# Antibody contacts on a Bacillales tail terminator

An arginine flanked by tyrosines lies on the strands of the target, a tail terminator from Bacillales, offering a positive charge beside an aromatic surface. All structures and binding effects described here are predicted by computation, and none is measured.

Target sequence: MSGKEFIAYLTSLNFNVFPDANHLPDVDESQLPALFVFNTGGYSSDPDLPIQYPSFQVVVKGKSHKLNPLEMEKTEALAKKLINSLDQKTNYRIGGNTIYYSRAQQSNPIPIGLDIHDRPTFSTNFNFKLQPNVRGAI

Starting antibody Fv: VH: EVQLQESGPSLVKPSQTLSLTCSVTGDSVTRDLWNWIRKFPGNKLEYMGYISGRGETNYNPSLKSRISITRDTSKNQYYLQLNSVTTEDTATYYCARLDWFYPASYWGQGTTLTVSS VL: DVLMTQTPLSLPVSLGDQASISCRSSQSLATSNGGSELEWYLQKPGQSPKLLIYKGSNRASGVPDRFSGSGSGTDFTLKISRVEAEDLGVYYCFQSLGPDRTFGAGTKLELK

Folding the sequences together gives this model.
Amino acid sequence: MSGKEFIAYLTSLNFNVFPDANHLPDVDESQLPALFVFNTGGYSSDPDLPIQYPSFQVVVKGKSHKLNPLEMEKTEALAKKLINSLDQKTNYRIGGNTIYYSRAQQSNPIPIGLDIHDRPTFSTNFNFKLQPNVRGAI
Amino acid sequence: EVQLQESGPSLVKPSQTLSLTCSVTGDSVTRDLWNWIRKFPGNKLEYMGYISGRGETNYNPSLKSRISITRDTSKNQYYLQLNSVTTEDTATYYCARLDWFYPASYWGQGTTLTVSS
Amino acid sequence: DVLMTQTPLSLPVSLGDQASISCRSSQSLATSNGGSELEWYLQKPGQSPKLLIYKGSNRASGVPDRFSGSGSGTDFTLKISRVEAEDLGVYYCFQSLGPDRTFGAGTKLELK
């Protein structure tokens, strides 16, 4: 499962997702809150393996806390919503992959703190068990 | 420590519905995968299916027309229902927590159920 | 559906013997993290099944080191280096490749 496939899936769930994986750019406030997807391992390029165990980090960043003190709470709630969308989900598809099981590594988002613009930032982490589809390679 | 315990009748008549309860302590049925397995006379094991921590189910294709697995999160229990039983459904029934990501296996002690007139 | 062929179905031994049990799957159980979706269970008389080996070769907690699992892909072996009386019972391989999980037919380890 590629970062692009995972981004497309999260976008289909109505999350605002930055379109490039493995990058945390300094985006404009108007683009927030947003999700940033990172491939964290477990992927194999061998399409003949029946099962893959990829993992991803999704960083959740909100608008500046300096202007609105509720942005910390809103950002955390968005990260919890993301966890609930994927945690313990079975038998579904992401792109060309059949997802047998997905699990959040933590039941709650990990606070990273504020960025240089006083923007609340949370980490979420997910493990997948999946079968890749030979037609949907890459 | 996670513990599972099966309960229900020990005898069911043919054509009736088998109903069993698994009571879980030490963990929540809202997490992981919760399974039913049965052992026939002659020691053959059959995996019957699961219910997930979010309530999603998967059933053995050979049972799919007759089986239902449900849960009650407020009681921390999950249930097996098998319709239209025959004497071939006579077995010891186990509830179990079997995981895909971690090396954890927790089984109930089993309950023997006989289908007989 | 994944077929699990387990041999032998009965394995008579003397205490102290080495025992070897084979399991073959109809399709590959290999994974990207280096293990296989294969487990070994022992059911002793009057007890529930207990996990011995997970992911093809890893011993579960509390399992003596006389038990070892090996193999990959479609061909798997459980070995007991020196059989003890407490090891008697029925051994099952179990595949969990997808949601439709299956057991092998079982191997009864029993005294001659």

Numbering is sequential along each chain. The arginine is target Arg103, which starts out paired with heavy-chain Asp32 and Asp99. Heavy-chain CDR-H2 lies along target Gln88 to Asn91, and CDR-H3 covers target Tyr101. The light chain meets target Ile51, Tyr53 and Lys129.

## The Gln88 strand and Arg103

Variant 1, heavy-chain D32N+Y50N+E56Q, scores far below the starting design. Asn32 cannot reproduce the salt bridge to target Arg103, while the other edits alter side chains that hydrogen-bond to target Thr90 and Asn91. The variant has no reliable pose, so the cause remains uncertain.

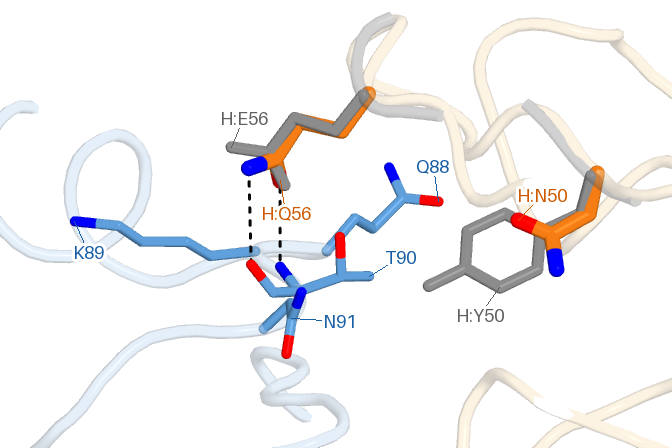
Heavy-chain E56Q+Y50N near target Lys89, Thr90 and Asn91, with old side chains gray, new ones orange and target residues blue. The close-ups each come from a single predicted structure, whose polar contacts are dashed; the text goes by what most predictions agree on, which may be fewer bonds.

Variant 2, heavy-chain D32S+L33G+Y50V with light-chain S28A, is strongly disfavored against the start. The smaller heavy-chain residues give up a charge facing target Arg103 and bulk that rests on target Tyr101 and Thr90. These losses may add up, although the new contacts are unresolved.

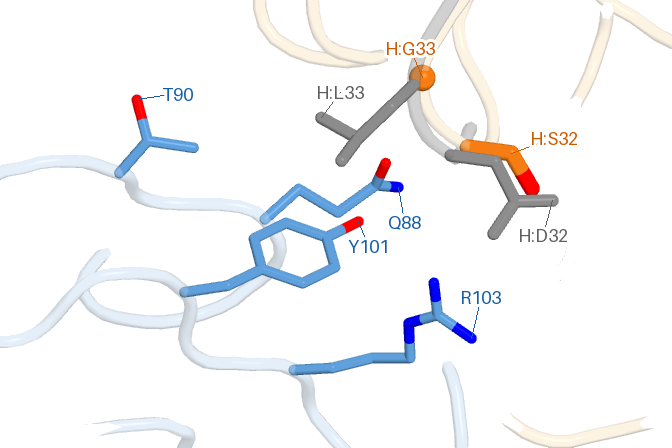
Heavy-chain D32S+L33G overlaid on the earlier pose, near target Gln88, Tyr101 and Arg103.

## CDR-H3 and the neighboring light-chain loop

Variant 3 combines heavy-chain D32S+F101L+Y102F with light-chain S32F and is predicted to impair binding severely. In the start, heavy-chain Phe101 nestles among target Tyr53, Tyr101, Arg103 and Asn127 to Lys129, while light-chain Ser32 hydrogen-bonds to the target's loop backbone. No dependable pose emerges. Losing the central ring and the heavy-chain Asp32 charge is a plausible cause.

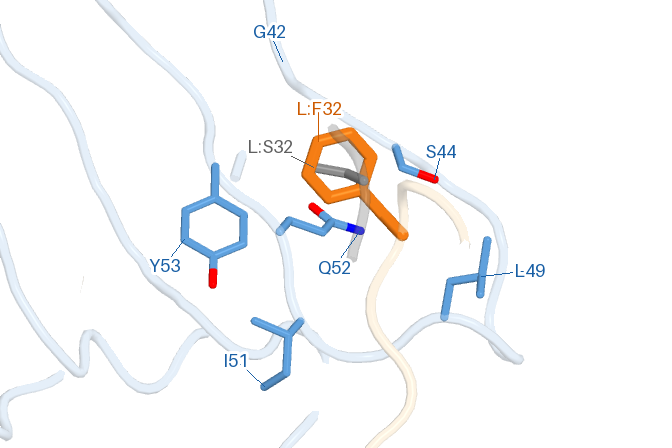
Light-chain S32F beside target Gly42, Ser44, Ile51 and Tyr53.

Variant 4, heavy-chain R31Y+W100F+S105E with light-chain T31S, scores above the start and becomes the current lead. Heavy-chain Tyr31 lies against target Gln88 and Arg103, where the arginine only grazed the surface. It may help by adding packing and removing a positive charge near Arg103. Heavy-chain Phe100 and light-chain Ser31 keep their predecessors' partners, and heavy-chain Glu105 makes no lasting contact.

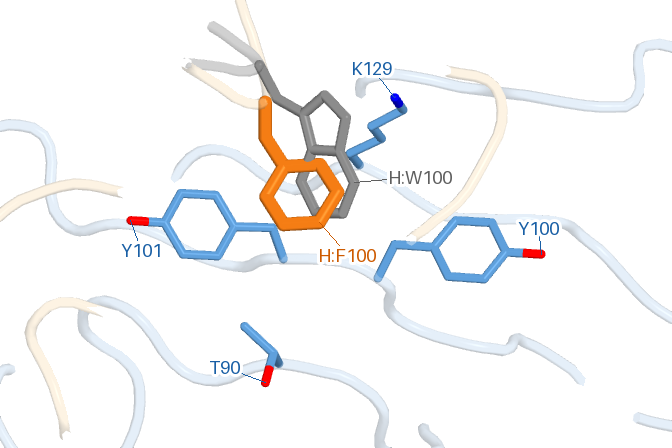
Heavy-chain W100F beside target Tyr100, Tyr101 and Lys129.

## CDR-H2 and the central strands

Variant 5, heavy-chain G53Q+E56Q with light-chain S31L+S96W, falls far below the current lead. It enlarges small residues next to target Gln88, Ile51 and Lys129, and neutralizes the glutamate bonded to target Thr90. Crowding is possible, but the model cannot place this variant reliably.

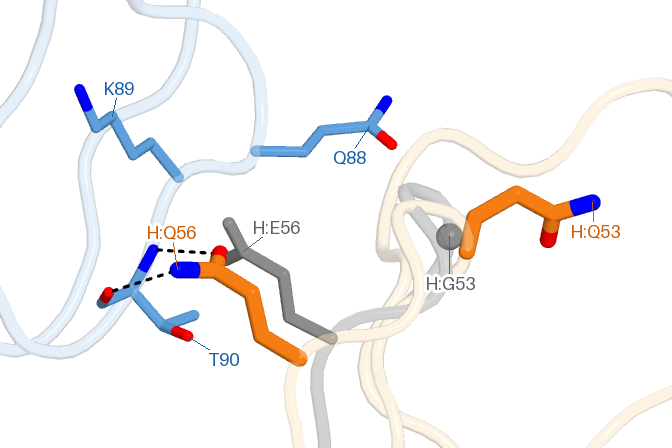
Heavy-chain E56Q+G53Q near target Gln88, Lys89 and Thr90.

With heavy-chain L33F+Y50R+F101A and light-chain G98S, variant 6 is heavily disfavored by the calculation. Alanine would leave empty much of the space that heavy-chain Phe101 fills between target Tyr53 and Arg103, and arginine replaces the ring resting on target Thr90. Without a settled pose, neither effect can be confirmed.

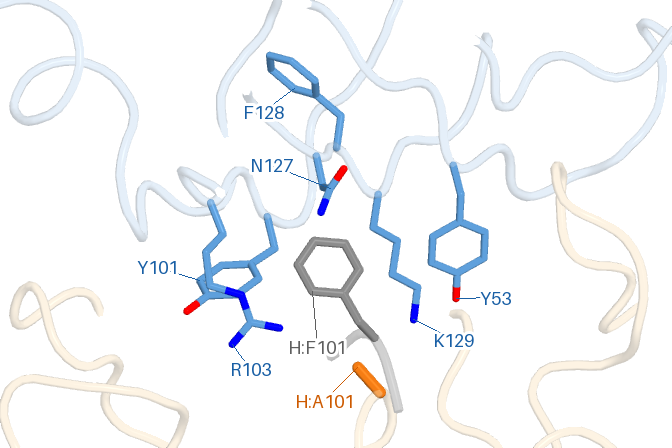
Heavy-chain F101A overlaid on the earlier pose, among target Tyr53, Tyr101, Arg103 and Lys129.

Variant 7, heavy-chain Y31D+Y50K+S52R+D99F, is predicted to impair binding greatly. It removes both the Tyr31 ring and the Asp99 charge from around target Arg103, and adds positive charges near the strand carrying target Lys89. The geometry is uncertain, but a poorer charge match is a reasonable inference.

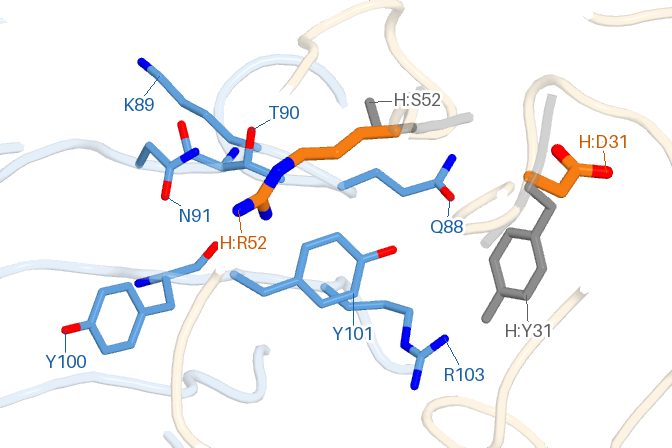
Heavy-chain Y31D+S52R overlaid on the earlier pose, near target Gln88, Thr90 and Arg103.

Variant 8 carries heavy-chain R54Y+D99W+F101M with light-chain A30V and scores far below the current lead. In the lead, heavy-chain Arg54 hydrogen-bonds to the backbone of target Asn84 and Asp87, while Asp99 and Phe101 engage target Arg103. The replacements cannot be placed with confidence, though losing the acid and the ring together probably matters.

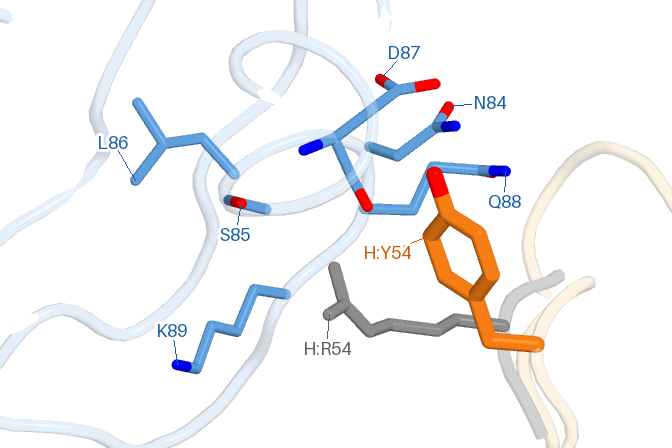
Heavy-chain R54Y overlaid on the earlier pose, near target Asn84, Asp87 and Gln88.

## The Ile51 loop and the Thr90 edge

Variant 9, heavy-chain Y50D+S52N with light-chain S31G+L97A, scores below the current lead. Heavy-chain Asp50 loses the tyrosine's hold on target Thr90 and Asn91, although Asn52 gains hydrogen bonds to target Gln88 and Thr90. The shortened light-chain residues cover less of target Pro50, Ile51 and Tyr53, and heavy-chain Phe100 leaves target Lys129. The new contacts apparently do not repay the lost packing.

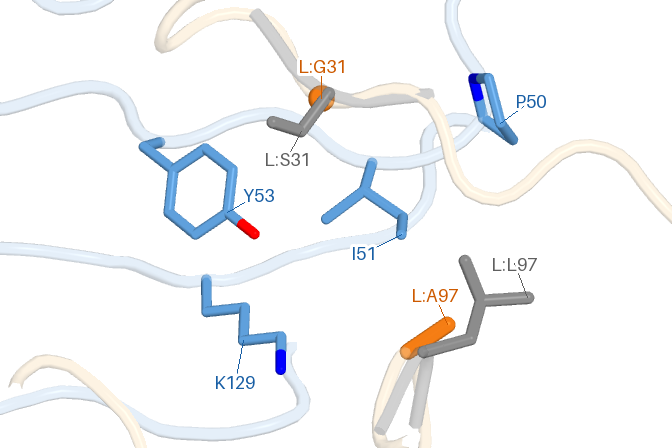
Light-chain L97A+S31G beside target Pro50, Ile51, Tyr53 and Lys129.

Variant 10, heavy-chain Y50L+R54N with light-chain S32Y+P99L, is favored by the calculation and becomes the current lead. Light-chain Tyr32 spreads over target Gly42, Tyr43 and Ser44 while keeping the backbone bond to Ile51. Light-chain Leu99 reaches target Asn91 as well as Tyr100. Heavy-chain Asn54 gives up the arginine's bonds and, along with Ser52, bonds to the backbone of target Gln88. Heavy-chain Leu50 has no stable contact, so the tyrosine's interactions appear dispensable in this combination.

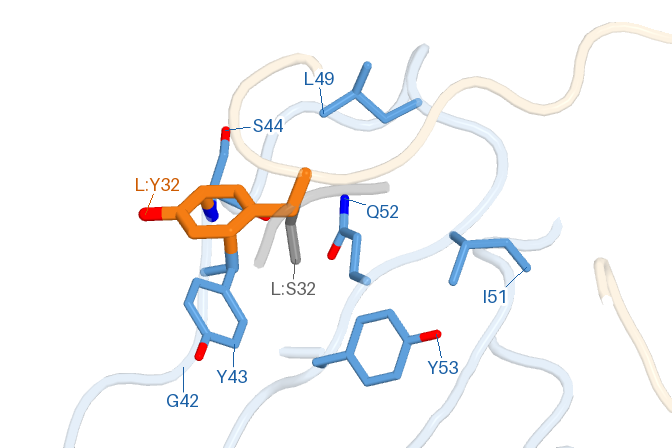
Light-chain S32Y beside target Gly42, Tyr43, Ser44 and Ile51.

Light-chain Y32Q+N33W+L97N+L99G, variant 11, is predicted to impair binding sharply. Polar residues or glycine replace the side chains covering the target's Gly42 to Ser44 stretch, Ile51 and Tyr100, and tryptophan enters a position without a regular partner. The pose is unresolved, but lost nonpolar packing would fit the result.

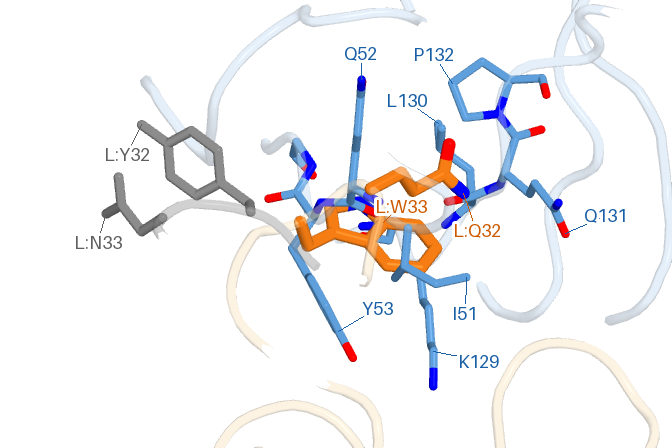
Light-chain Y32Q+N33W overlaid on the earlier pose, near target Ile51, Tyr53 and Lys129.

## Polar contacts around Gln88, Arg103 and Lys129

Variant 12, heavy-chain S52E+N54F+Y102N with light-chain K55L, is strongly disfavored. It replaces the small heavy-chain residues bonded to the backbone of target Gln88, along with the lysine bonded to target Tyr53. That lysine also sits near target Lys129, but any relief from repulsion seems insufficient. No trustworthy pose shows the new contacts.

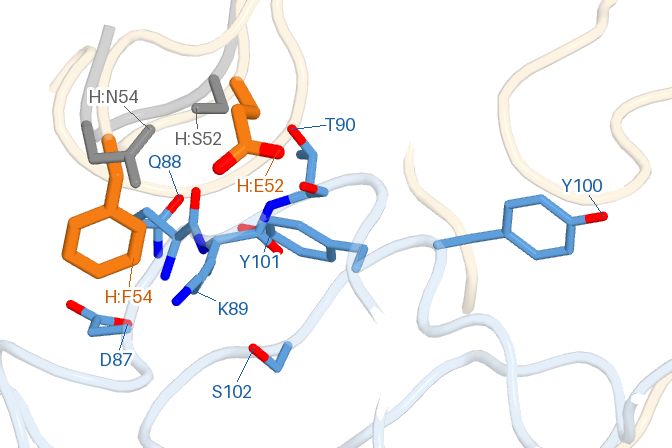
Heavy-chain N54F+S52E overlaid on the earlier pose, near target Gln88, Lys89 and Thr90.

Variant 13 joins heavy-chain L50Y+N54K to light-chain E37L+S96D and scores far below the current lead. Light-chain Glu37 normally hydrogen-bonds to target Tyr53 and pairs with Lys129, and leucine can do neither. Restoring heavy-chain Tyr50 does not rescue this combination, whose placement is uncertain.

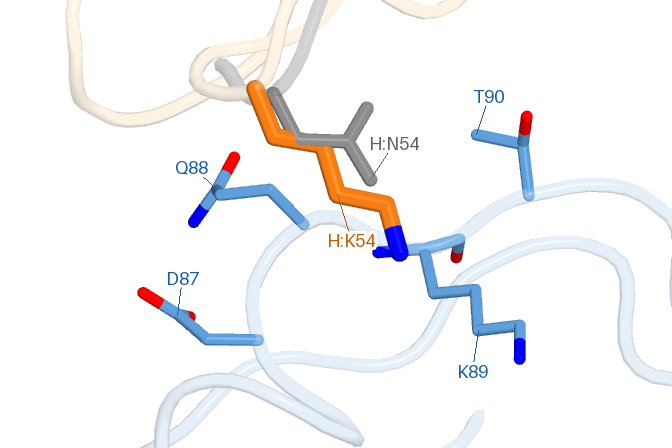
Heavy-chain N54K overlaid on the earlier pose, near target Asp87, Gln88 and Lys89.

Variant 14, heavy-chain V29I+Y102D with light-chain N33K, is predicted to improve binding and becomes the current lead. Heavy-chain Asp102 forms a salt bridge with target Arg103, which the tyrosine only brushed. Heavy-chain Ile29 and light-chain Lys33 make no persistent contact, and heavy-chain Asp32 loses a backbone hydrogen bond to target Tyr101. The added charge pairing is the likeliest explanation, though no variant isolates it.

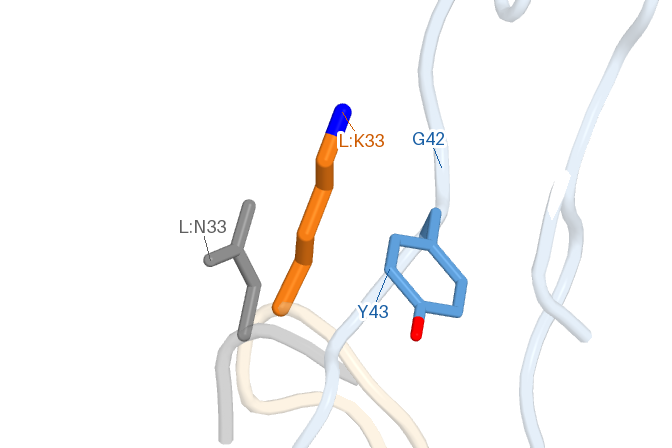
Light-chain N33K near target Gly42 and Tyr43.

For variant 15, heavy-chain N54Q with light-chain E37R+L97I+G98T, the calculation predicts a large loss of binding. Arginine reverses the charge facing target Lys129 and would be expected to repel it. The other edits reshape residues beside target Gln88, Ile51 and Tyr100, and the pose is too uncertain to judge their part.

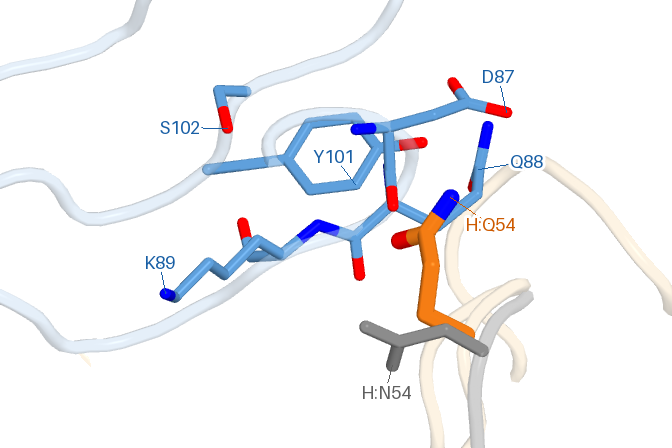
Heavy-chain N54Q overlaid on the earlier pose, near target Asp87, Gln88 and Lys89.

Variant 16, heavy-chain Y31D+S52T with light-chain E37G+L97N, scores far below the current lead. The antibody sits differently: heavy-chain residue 31 moves from target Arg103 to Asn91, and residue 52 from target Gln88 to Pro50 and Gln131. Light-chain Gly37 has no regular partner, and Asn97 merely skims target Pro47. Losing the anchors on target Lys129 and Ile51 may permit the shift.

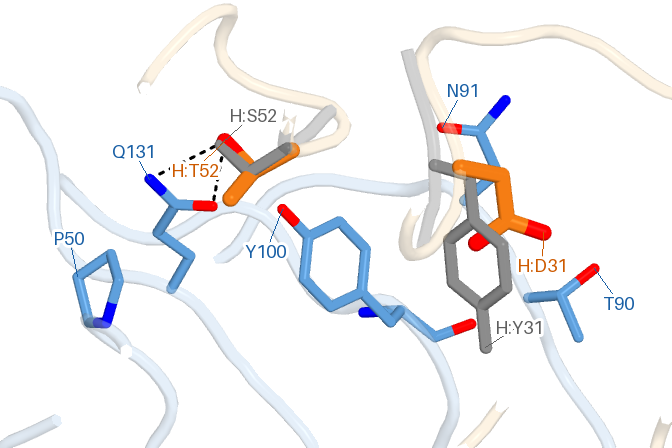
Heavy-chain S52T+Y31D near target Pro50, Asn91 and Gln131, with the old binder overlaid on the new pose.

Variant 17, heavy-chain D99S with light-chain S31Y+L97G, is heavily disfavored. Ser99 loses the salt bridge to target Arg103, and the unedited heavy-chain Asp32 and Asp102 lose theirs too, suggesting that these acids work together. Light-chain Tyr31 rests on target Tyr53 and Gly97 makes a backbone bond to target Lys129, but neither retains the packing against Ile51.

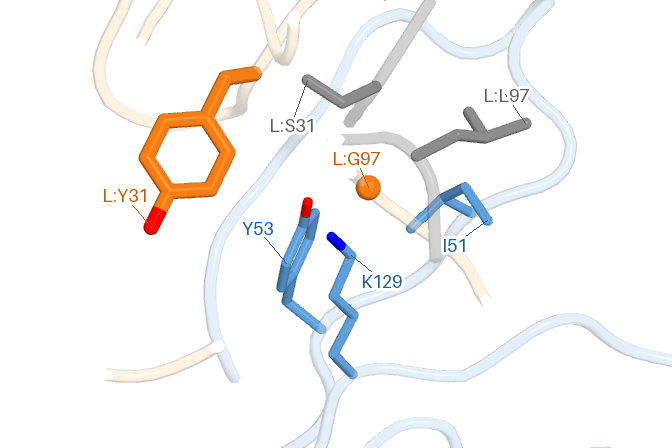
Light-chain L97G+S31Y beside target Ile51, Tyr53 and Lys129.

## The whole interface

Variant 14 is the best design, scoring far above the start with a confidently predicted interface. It carries heavy-chain V29I+R31Y+Y50L+R54N+W100F+Y102D+S105E and light-chain T31S+S32Y+N33K+P99L.

Final sequence: VH: EVQLQESGPSLVKPSQTLSLTCSVTGDSITYDLWNWIRKFPGNKLEYMGLISGNGETNYNPSLKSRISITRDTSKNQYYLQLNSVTTEDTATYYCARLDFFDPAEYWGQGTTLTVSS VL: DVLMTQTPLSLPVSLGDQASISCRSSQSLASYKGGSELEWYLQKPGQSPKLLIYKGSNRASGVPDRFSGSGSGTDFTLKISRVEAEDLGVYYCFQSLGLDRTFGAGTKLELK

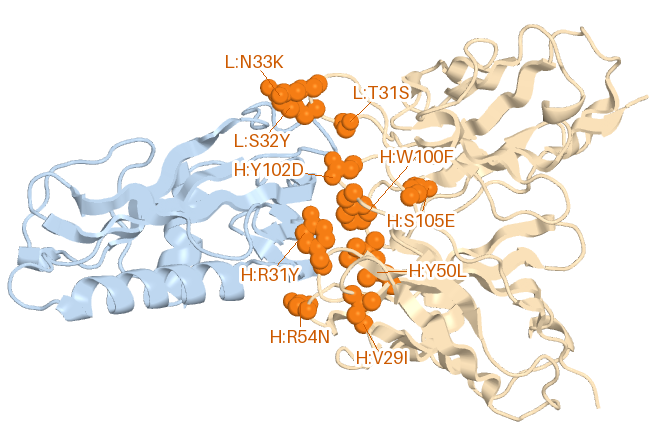
The final complex, with the target pale blue, the binder pale orange and side chains that differ from the start as orange spheres.

Because every variant bundles several edits, preferences at single positions are inferences. At the center, the predictions favor acids facing the target's basic residues: heavy-chain Asp32, Asp99 and Asp102 around target Arg103, and light-chain Glu37 at target Lys129 and Tyr53. They also favor aromatic packing alongside these charges, from heavy-chain Phe101, Phe100 and Tyr31.

Along the target's Gln88 to Thr90 strand, the favored partners are polar: heavy-chain Ser52, Asn54 and Glu56, all bonding to backbone. On the light chain, the predictions favor Tyr32 over the target's Gly42 to Ser44 loop, a small Ser31 and a nonpolar Leu97 against target Ile51, and Leu99 against target Tyr100.

The combinations to avoid are those that remove or reverse the central acids, replace heavy-chain Phe101, or strip packing from target Ile51. In these predictions, new hydrogen bonds elsewhere do not make up for such losses.